Student: The target is an anti-sigma-factor antagonist from Geodermatophilus: MPVLSWDAAGPRHGGPQSFQVRIDLVGCRVDLAGHLDRRTVHLLHDAISTLLLTDGDTWVVDASHVTACDPAGIRGLGTAYRRALRHDRRLGLTGAPPFLHQELIRLRLDHHLLDGDRAATVPDPLSV

The starting minibinder is: LRRRERRRRLERIARSVVRRLRRRDRRRRAAAGGDDEDANIHFDYYRRGSSIIIYIPLSAQLQ

Predicted complex (target, then binder):
Amino acid sequence: MPVLSWDAAGPRHGGPQSFQVRIDLVGCRVDLAGHLDRRTVHLLHDAISTLLLTDGDTWVVDASHVTACDPAGIRGLGTAYRRALRHDRRLGLTGAPPFLHQELIRLRLDHHLLDGDRAATVPDPLSV
Amino acid sequence: LRRRERRRRLERIARSVVRRLRRRDRRRRAAAGGDDEDANIHFDYYRRGSSIIIYIPLSAQLQ
Repeated sequence: MPVLSWDAAGPRHGGPQSFQVRIDLVGCRVDLAGHLDRRTVHLLHDAISTLLLTDGDTWVVDASHVTACDPAGIRGLGTAYRRALRHDRRLGLTGAPPFLHQELIRLRLDHHLLDGDRAATVPDPLSV
Repeated sequence: LRRRERRRRLERIARSVVRRLRRRDRRRRAAAGGDDEDANIHFDYYRRGSSIIIYIPLSAQLQ
């Protein structure tokens, strides 16, 4: 049924054209797989809207299975970050492949989203 | 809070989201000339360990 591995121990099959989103409501985590682009970015936004219905305040988007991302997808990540921030939530991006990392730098999102990569070890609440 | 009550709330959220996504997918296919033939498939949620997972496959997306 799922064509991509989402568990850390699962095999990598890199499903060809499939783009999938998995939302972990308890962990406040969104796993992306495949191509994040103009045709699929709305699914990322669906996931963000879903997390807004929860009371979790620290969210992670896992991009380790993203195999391609066009400018609309990159901007969608920025939009997702700003939506979370606007609603007093923290969104971080983890597992970004090198090509995506470079594009995040171009949009000046690396300081916020990739710090979320380190924000899995986020400072205690006093660092507010 | 109580773990059971929190899980129940999250499951209600999951169900509501899946319902909304299925409805949007039906409208989208209807606008493209479909008539709900594939409406029953793509979005679901399930429990995995202590988590509740919403799954959004893209195979129904156009390209």

Tutor: All structures and binding effects discussed here come from computation rather than measurement.

Student: Binder Gln61, in a loop, only brushes the target's Arg39 and His42. Is Q61R expected to raise or lower affinity?

Tutor: Neither, so the starting design remains the running best. Arg61 finds no lasting partner, and although binder Arg6 gains a salt bridge to target Asp55, there is no net benefit.

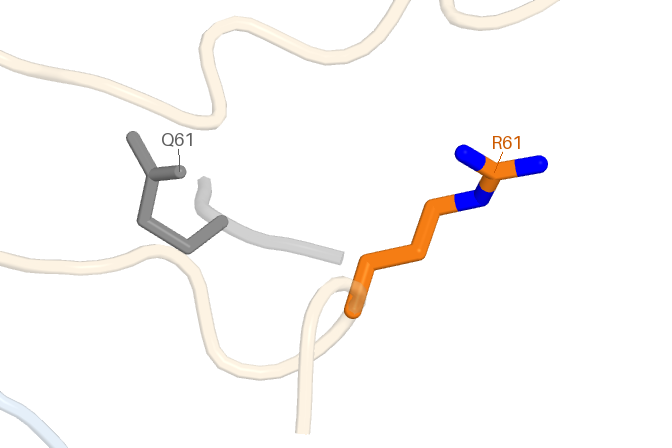
Q61R, with the old side chain gray and the new one orange; target residues, blue in these close-ups, are too distant to appear. These views use one predicted model apiece and draw its polar contacts as dashes; a bond that most other predictions lack is treated as absent in the text.

Student: Leu10, on the binder's helix, rests against target Leu25, Val26 and Thr54. Is predicted binding preserved with L10G?

Tutor: No, it's reduced. Gly10 hardly reaches Leu25, and binder Leu58 loses its backbone hydrogen bond to target Phe19. Removing the side chain probably leaves a greasy patch poorly covered, and glycine may also loosen the helix.

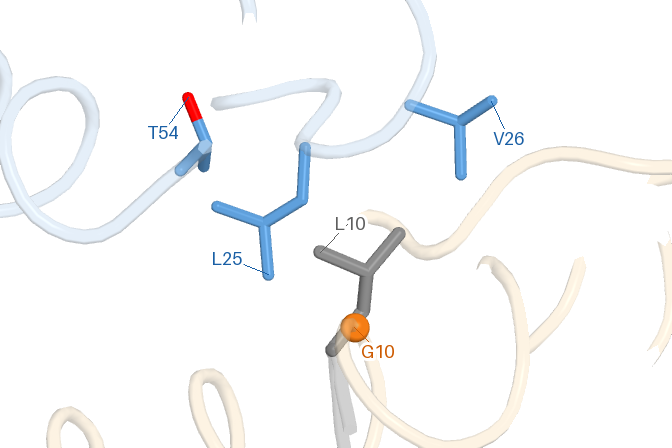
L10G with target Leu25, Val26 and Thr54.

Student: Phe43, on the binder's first strand, has no steady contact with the target. Is F43L a predicted improvement over the running best?

Tutor: Yes, and it is carried forward. The new leucine makes no steady contact either, and binder Ile56 loses its packing against the target's own Leu43. The contacts don't explain this gain.

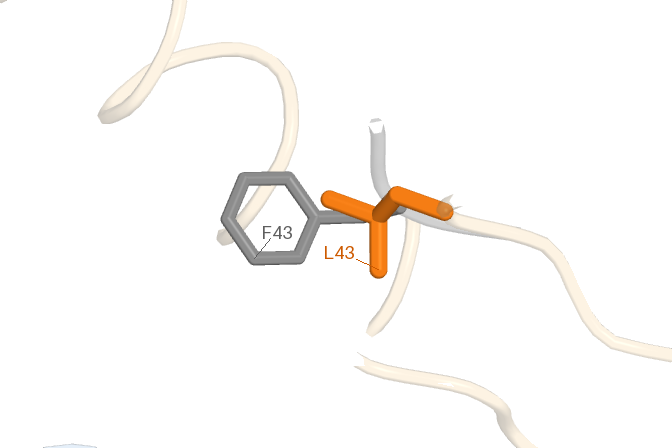
F43L, with no target residue near enough to draw.

Student: Binder Ala14, in the helix, grazes target Leu25. What's the likely effect of A14Y?

Tutor: Likely a loss in predicted binding. Tyr14 settles on nothing and the pose shifts. Binder Arg20 picks up target Asp46, but binder Leu10 comes away from target Val26 and Thr54. There may be too little room for a ring here.

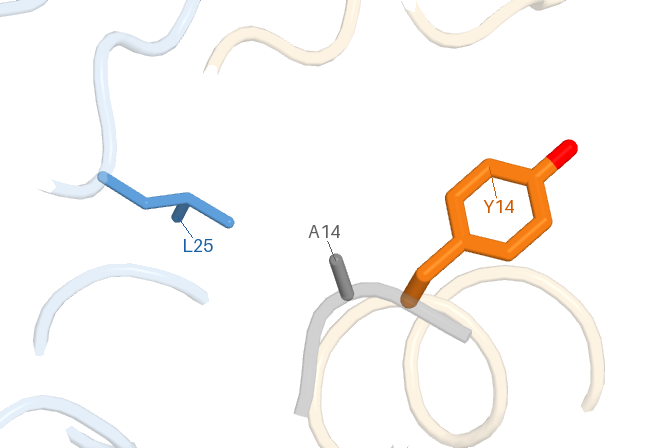
A14Y with target Leu25.

Student: Ile52, on the binder's second strand, packs against target Leu25 and hydrogen-bonds to it through the backbone. Should I52F enhance or reduce affinity?

Tutor: It's expected to reduce it. Phe52 keeps both interactions, so the contacts give no clear reason. Perhaps the flat ring fits less well than a branched side chain, which also suits a strand.

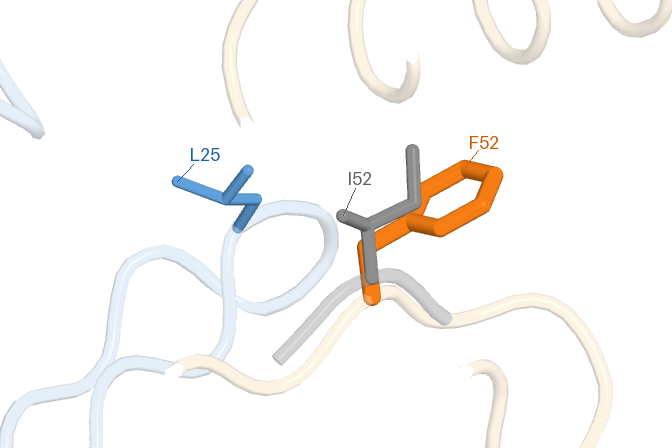
I52F with target Leu25.

Student: Next door, binder Ile53 lies against target Arg22 and Asp24. Does the I53V variant preserve modelled binding?

Tutor: Yes, essentially, though without a gain, so Ile53 stays. Valine touches the same residues and is also branched near the backbone, which suggests that isoleucine's extra carbon contributes little.

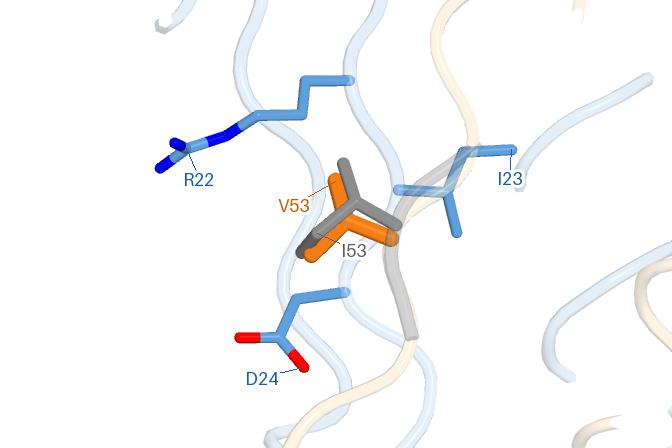
I53V with target Arg22, Ile23 and Asp24.

Student: Binder Val17 touches target Thr50, binder Arg48 sits near the like-charged target Arg22, and binder Ile54 pairs backbones with target Ile23 while packing against it and Leu25. Do V17N, R48L and I54V together improve on the running best?

Tutor: No, they're predicted to be a large step backward, and the binder can no longer be placed reliably. A polar residue at 17 and a smaller one at 54 could both weaken hydrophobic packing, but no single substitution can be blamed.

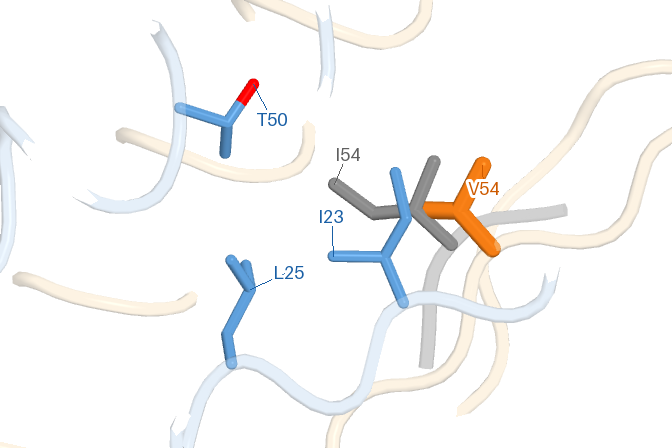
I54V with target Ile23, Leu25 and Thr50.

Student: Arg6, early in the binder's helix, only skims target Leu25 and Val26. What's R6S likely to do?

Tutor: Likely no real change in modelled binding, so the running best stands. Ser6 has no consistent partner, and the arginine apparently had little to lose.

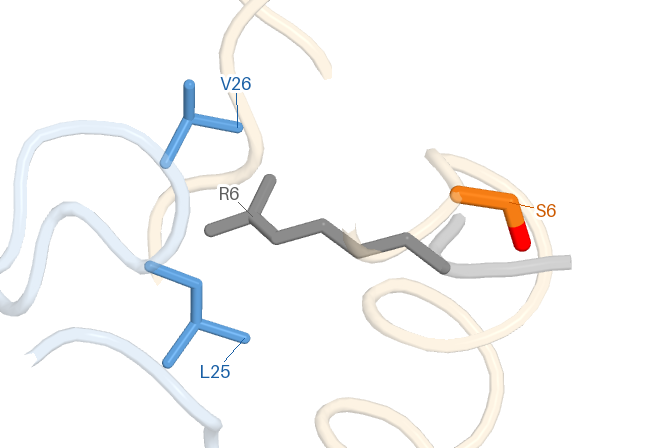
R6S with target Leu25 and Val26.

Student: In the running best, Tyr55 on the binder's second strand leans on target Pro2, Trp6 and Arg22. Is Y55W expected to strengthen or weaken binding?

Tutor: Neither, and Tyr55 stays. Trp55 instead packs against target Gln20 and hydrogen-bonds to it, while binder Ile56 regains target Leu43. Either aromatic ring seems acceptable on this side of the strand.

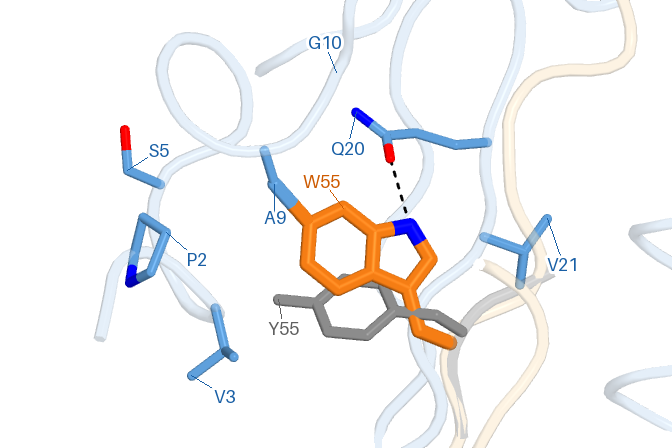
Y55W with nearby target residues, including Pro2, Gln20 and Val21.

Student: Binder Ile56 sits against target Val21, and their backbones hydrogen-bond. Does predicted binding hold up with I56M?

Tutor: No, it falls. Met56 keeps those interactions and even reaches target Ile23, so lost contacts aren't the cause. Methionine is more flexible and may hold the strand less firmly than isoleucine.

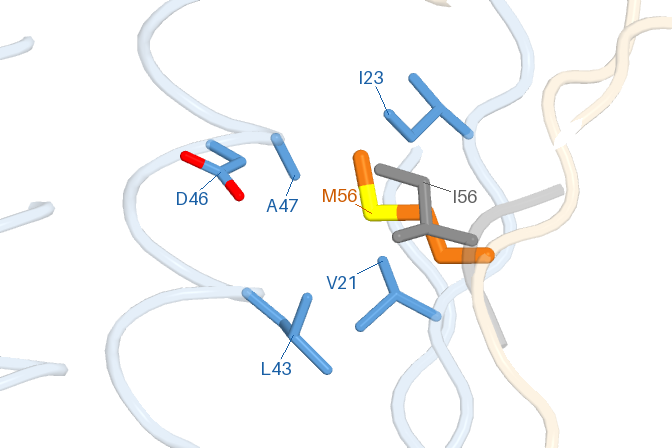
I56M with target Val21, Ile23 and Leu43.

Student: Back to binder Leu10 and its patch of target Leu25, Val26 and Thr54. Is L10D predicted to beat the running best?

Tutor: No, it's a step backward. Asp10 makes only glancing contact with Leu25 and Val26. Aspartate and glycine both leave the patch largely uncovered, which suggests that it needs a sizeable nonpolar side chain.

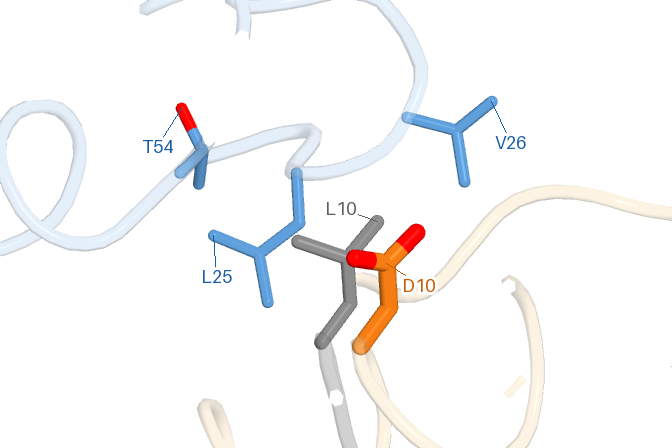
L10D with target Leu25, Val26 and Thr54.

Student: Leu21, further along the binder's helix, packs against target Asp46. What's the likely effect of L21R?

Tutor: The predicted effect is a loss in binding, even though Arg21 forms a salt bridge with Asp46. Binder Arg24 already pairs with that aspartate in the starting design, so another positive charge may not repay the loss of leucine's packing.

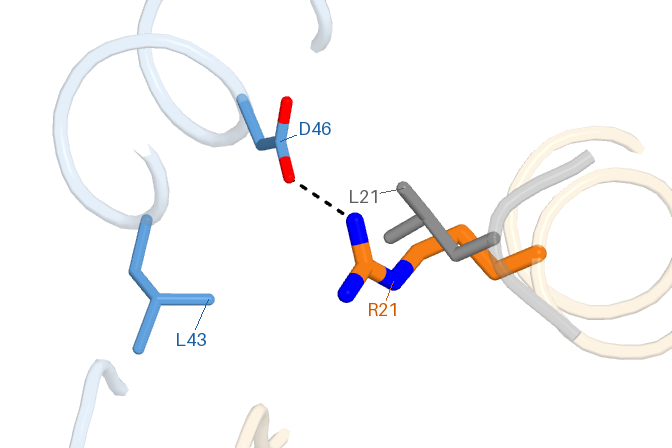
L21R with target Leu43 and Asp46.

Student: Binder Leu1 has no steady partner, binder Arg28 hydrogen-bonds to target His42, and binder Leu58 pairs backbones with target Phe19 and packs against it and Leu43. Should L1M, R28M and L58F together raise or lower affinity?

Tutor: They're expected to raise it, and this variant becomes the running best. Neither methionine holds on to the target. Phe58 keeps the old interactions and adds target Arg39 and Thr40, while binder Ile56 regains target Leu43. The ring plausibly fills the space between the target's strand and helix, but its contribution isn't isolated.

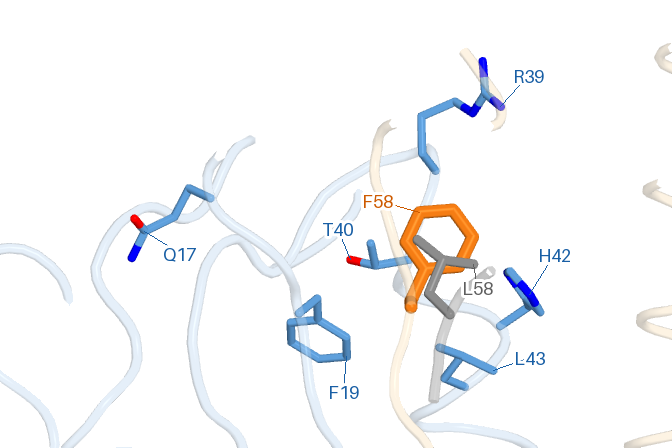
L58F with target residues including Phe19, Arg39, Thr40 and Leu43.

Student: Leu62, in the binder's tail, just brushes target Arg39. Is modelled binding preserved with L62P?

Tutor: Yes, essentially unchanged, so Leu62 stays. Pro62 has no lasting contact, and a loose tail can probably absorb proline's backbone constraint.

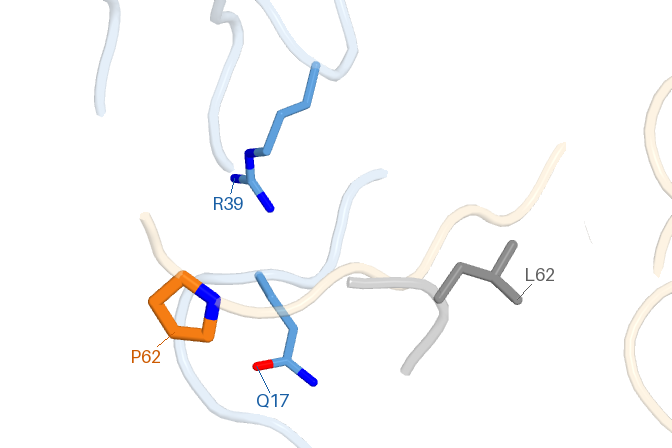
L62P with target Gln17 and Arg39.

Student: The binder's His42, on its first strand, grazes target Pro11. Is H42E a predicted improvement?

Tutor: No, it's on par with the running best and isn't adopted. Glu42 finds no partner, and binder Gln63 slips off target Arg39 without evident cost. Both positions look peripheral.

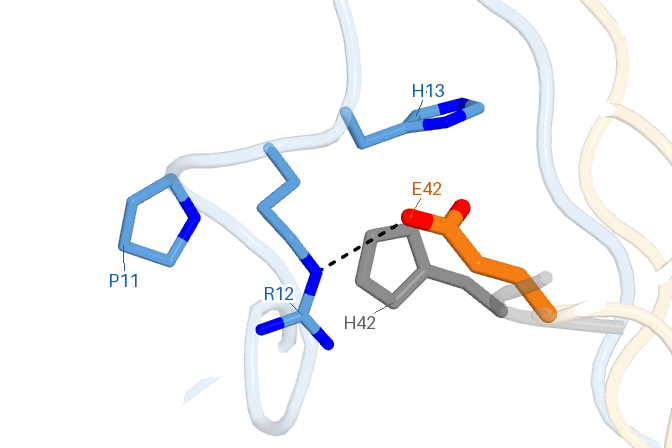
H42E with target Pro11, Arg12 and His13.

Student: Pro57, in the binder's second strand, lightly touches target Phe19 and Gln20. What's likely to follow from P57K?

Tutor: Likely a gain in predicted binding, and it is carried forward. Lys57 packs against Gln20, and binder Ala60 gains a backbone hydrogen bond to target Gln17. Lysine's long chain seems to suit this polar neighbor, and replacing proline may let the strand pairing extend.

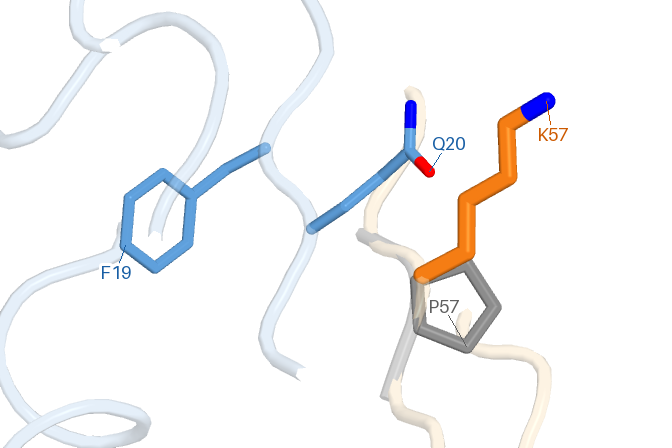
P57K with target Phe19 and Gln20.

Student: Binder Ser59 makes faint contact with target Gln17 and Ser18. Is S59T expected to enhance or reduce affinity?

Tutor: Neither, so Ser59 stays. Threonine touches the same residues just as faintly, and its extra methyl apparently finds nothing to fill.

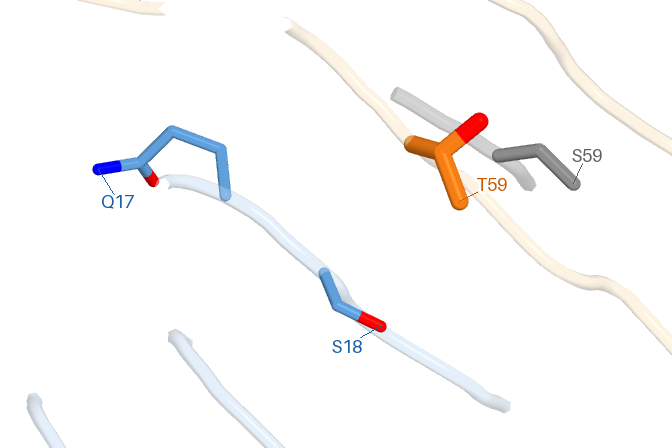
S59T with target Gln17 and Ser18.

Student: Binder Leu21 rests on target Asp46, Ile56 on target Val21 and Leu43, and Phe58 on target Phe19, Arg39 and Thr40. Does predicted binding survive L21Y, I56E and F58Y together?

Tutor: No, it's greatly reduced, and the pose shifts. Tyr21 moves to target Leu43. Glu56 pairs with target Phe19 instead of Val21 and forms a salt bridge to Arg39, while Tyr58 hydrogen-bonds to target Gln17. The strand may slide to keep the new charge out of a hydrophobic site, though the substitutions can't be judged separately.

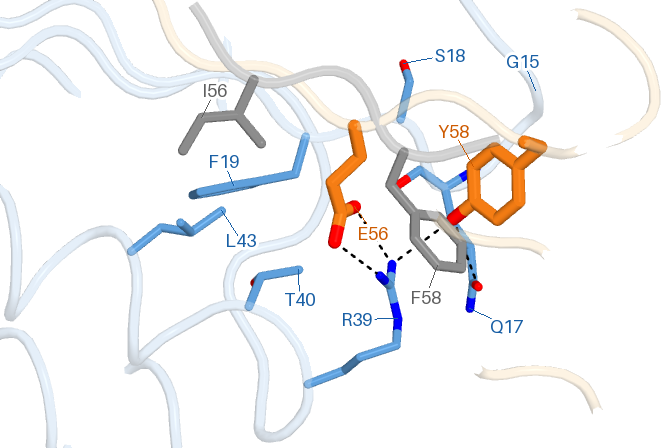
I56E and F58Y with target residues including Gln17, Phe19 and Arg39.

Student: Binder Lys57 lies against target Gln20. Is K57I predicted to improve on the running best?

Tutor: No, it's a large step backward. Ile57 lands on target Arg22, and binder Ile54 pairs with target Leu25 rather than Ile23, so the strand has slipped out of register. Another isoleucine in this isoleucine-rich strand may favor an alternative alignment. Simply removing proline therefore doesn't account for lysine's benefit.

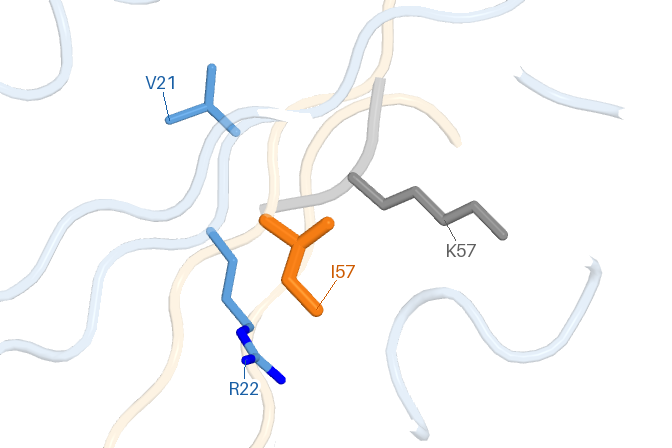
K57I with target Val21 and Arg22.

Student: Which design comes out best overall?

Tutor: The one carrying L1M, R28M, F43L, P57K and L58F. It is predicted to bind far better than the start, with a confidently modelled interface: MRRRERRRRLERIARSVVRRLRRRDRRMRAAAGGDDEDANIHLDYYRRGSSIIIYIKFSAQLQ

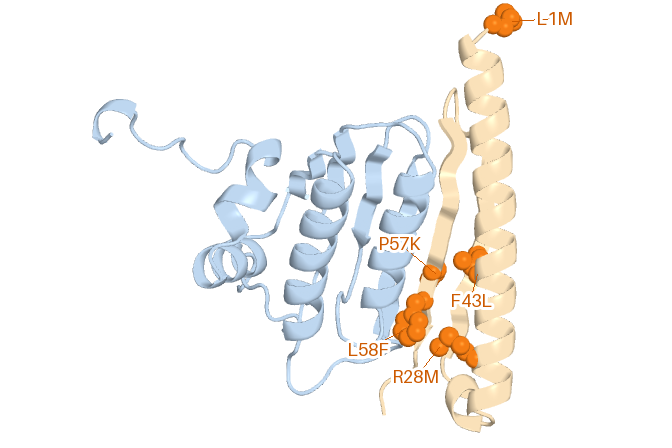
The final complex, with the target pale blue, the binder pale orange and side chains that differ from the start as orange spheres.

Student: So what does this target want from a binder?

Tutor: The predictions favor a strand that pairs edge to edge with the target's, with binder residues 52, 54, 56, 58 and 60 facing target Leu25, Ile23, Val21, Phe19 and Gln17. Isoleucine is preferred at 52 and 56. Ile54 and Phe58 supply further hydrophobic packing, though they were changed only alongside other positions. At 57, lysine beats both proline and isoleucine.

On the binder's helix, they favor leucine at 10 over the target's Leu25 patch, a small residue at 14 and leucine at 21. Ile13 and Val17 add packing, while Arg9 and Arg24 pair with target Asp55 and Asp46. Leucine at binder position 43 also helps, for unclear reasons, and positions 6, 42, 53, 55, 59, 61 and 62 tolerate the substitutions tried. The predictions argue against trading nonpolar packing for charge, crowding position 14, or disturbing the strand's register.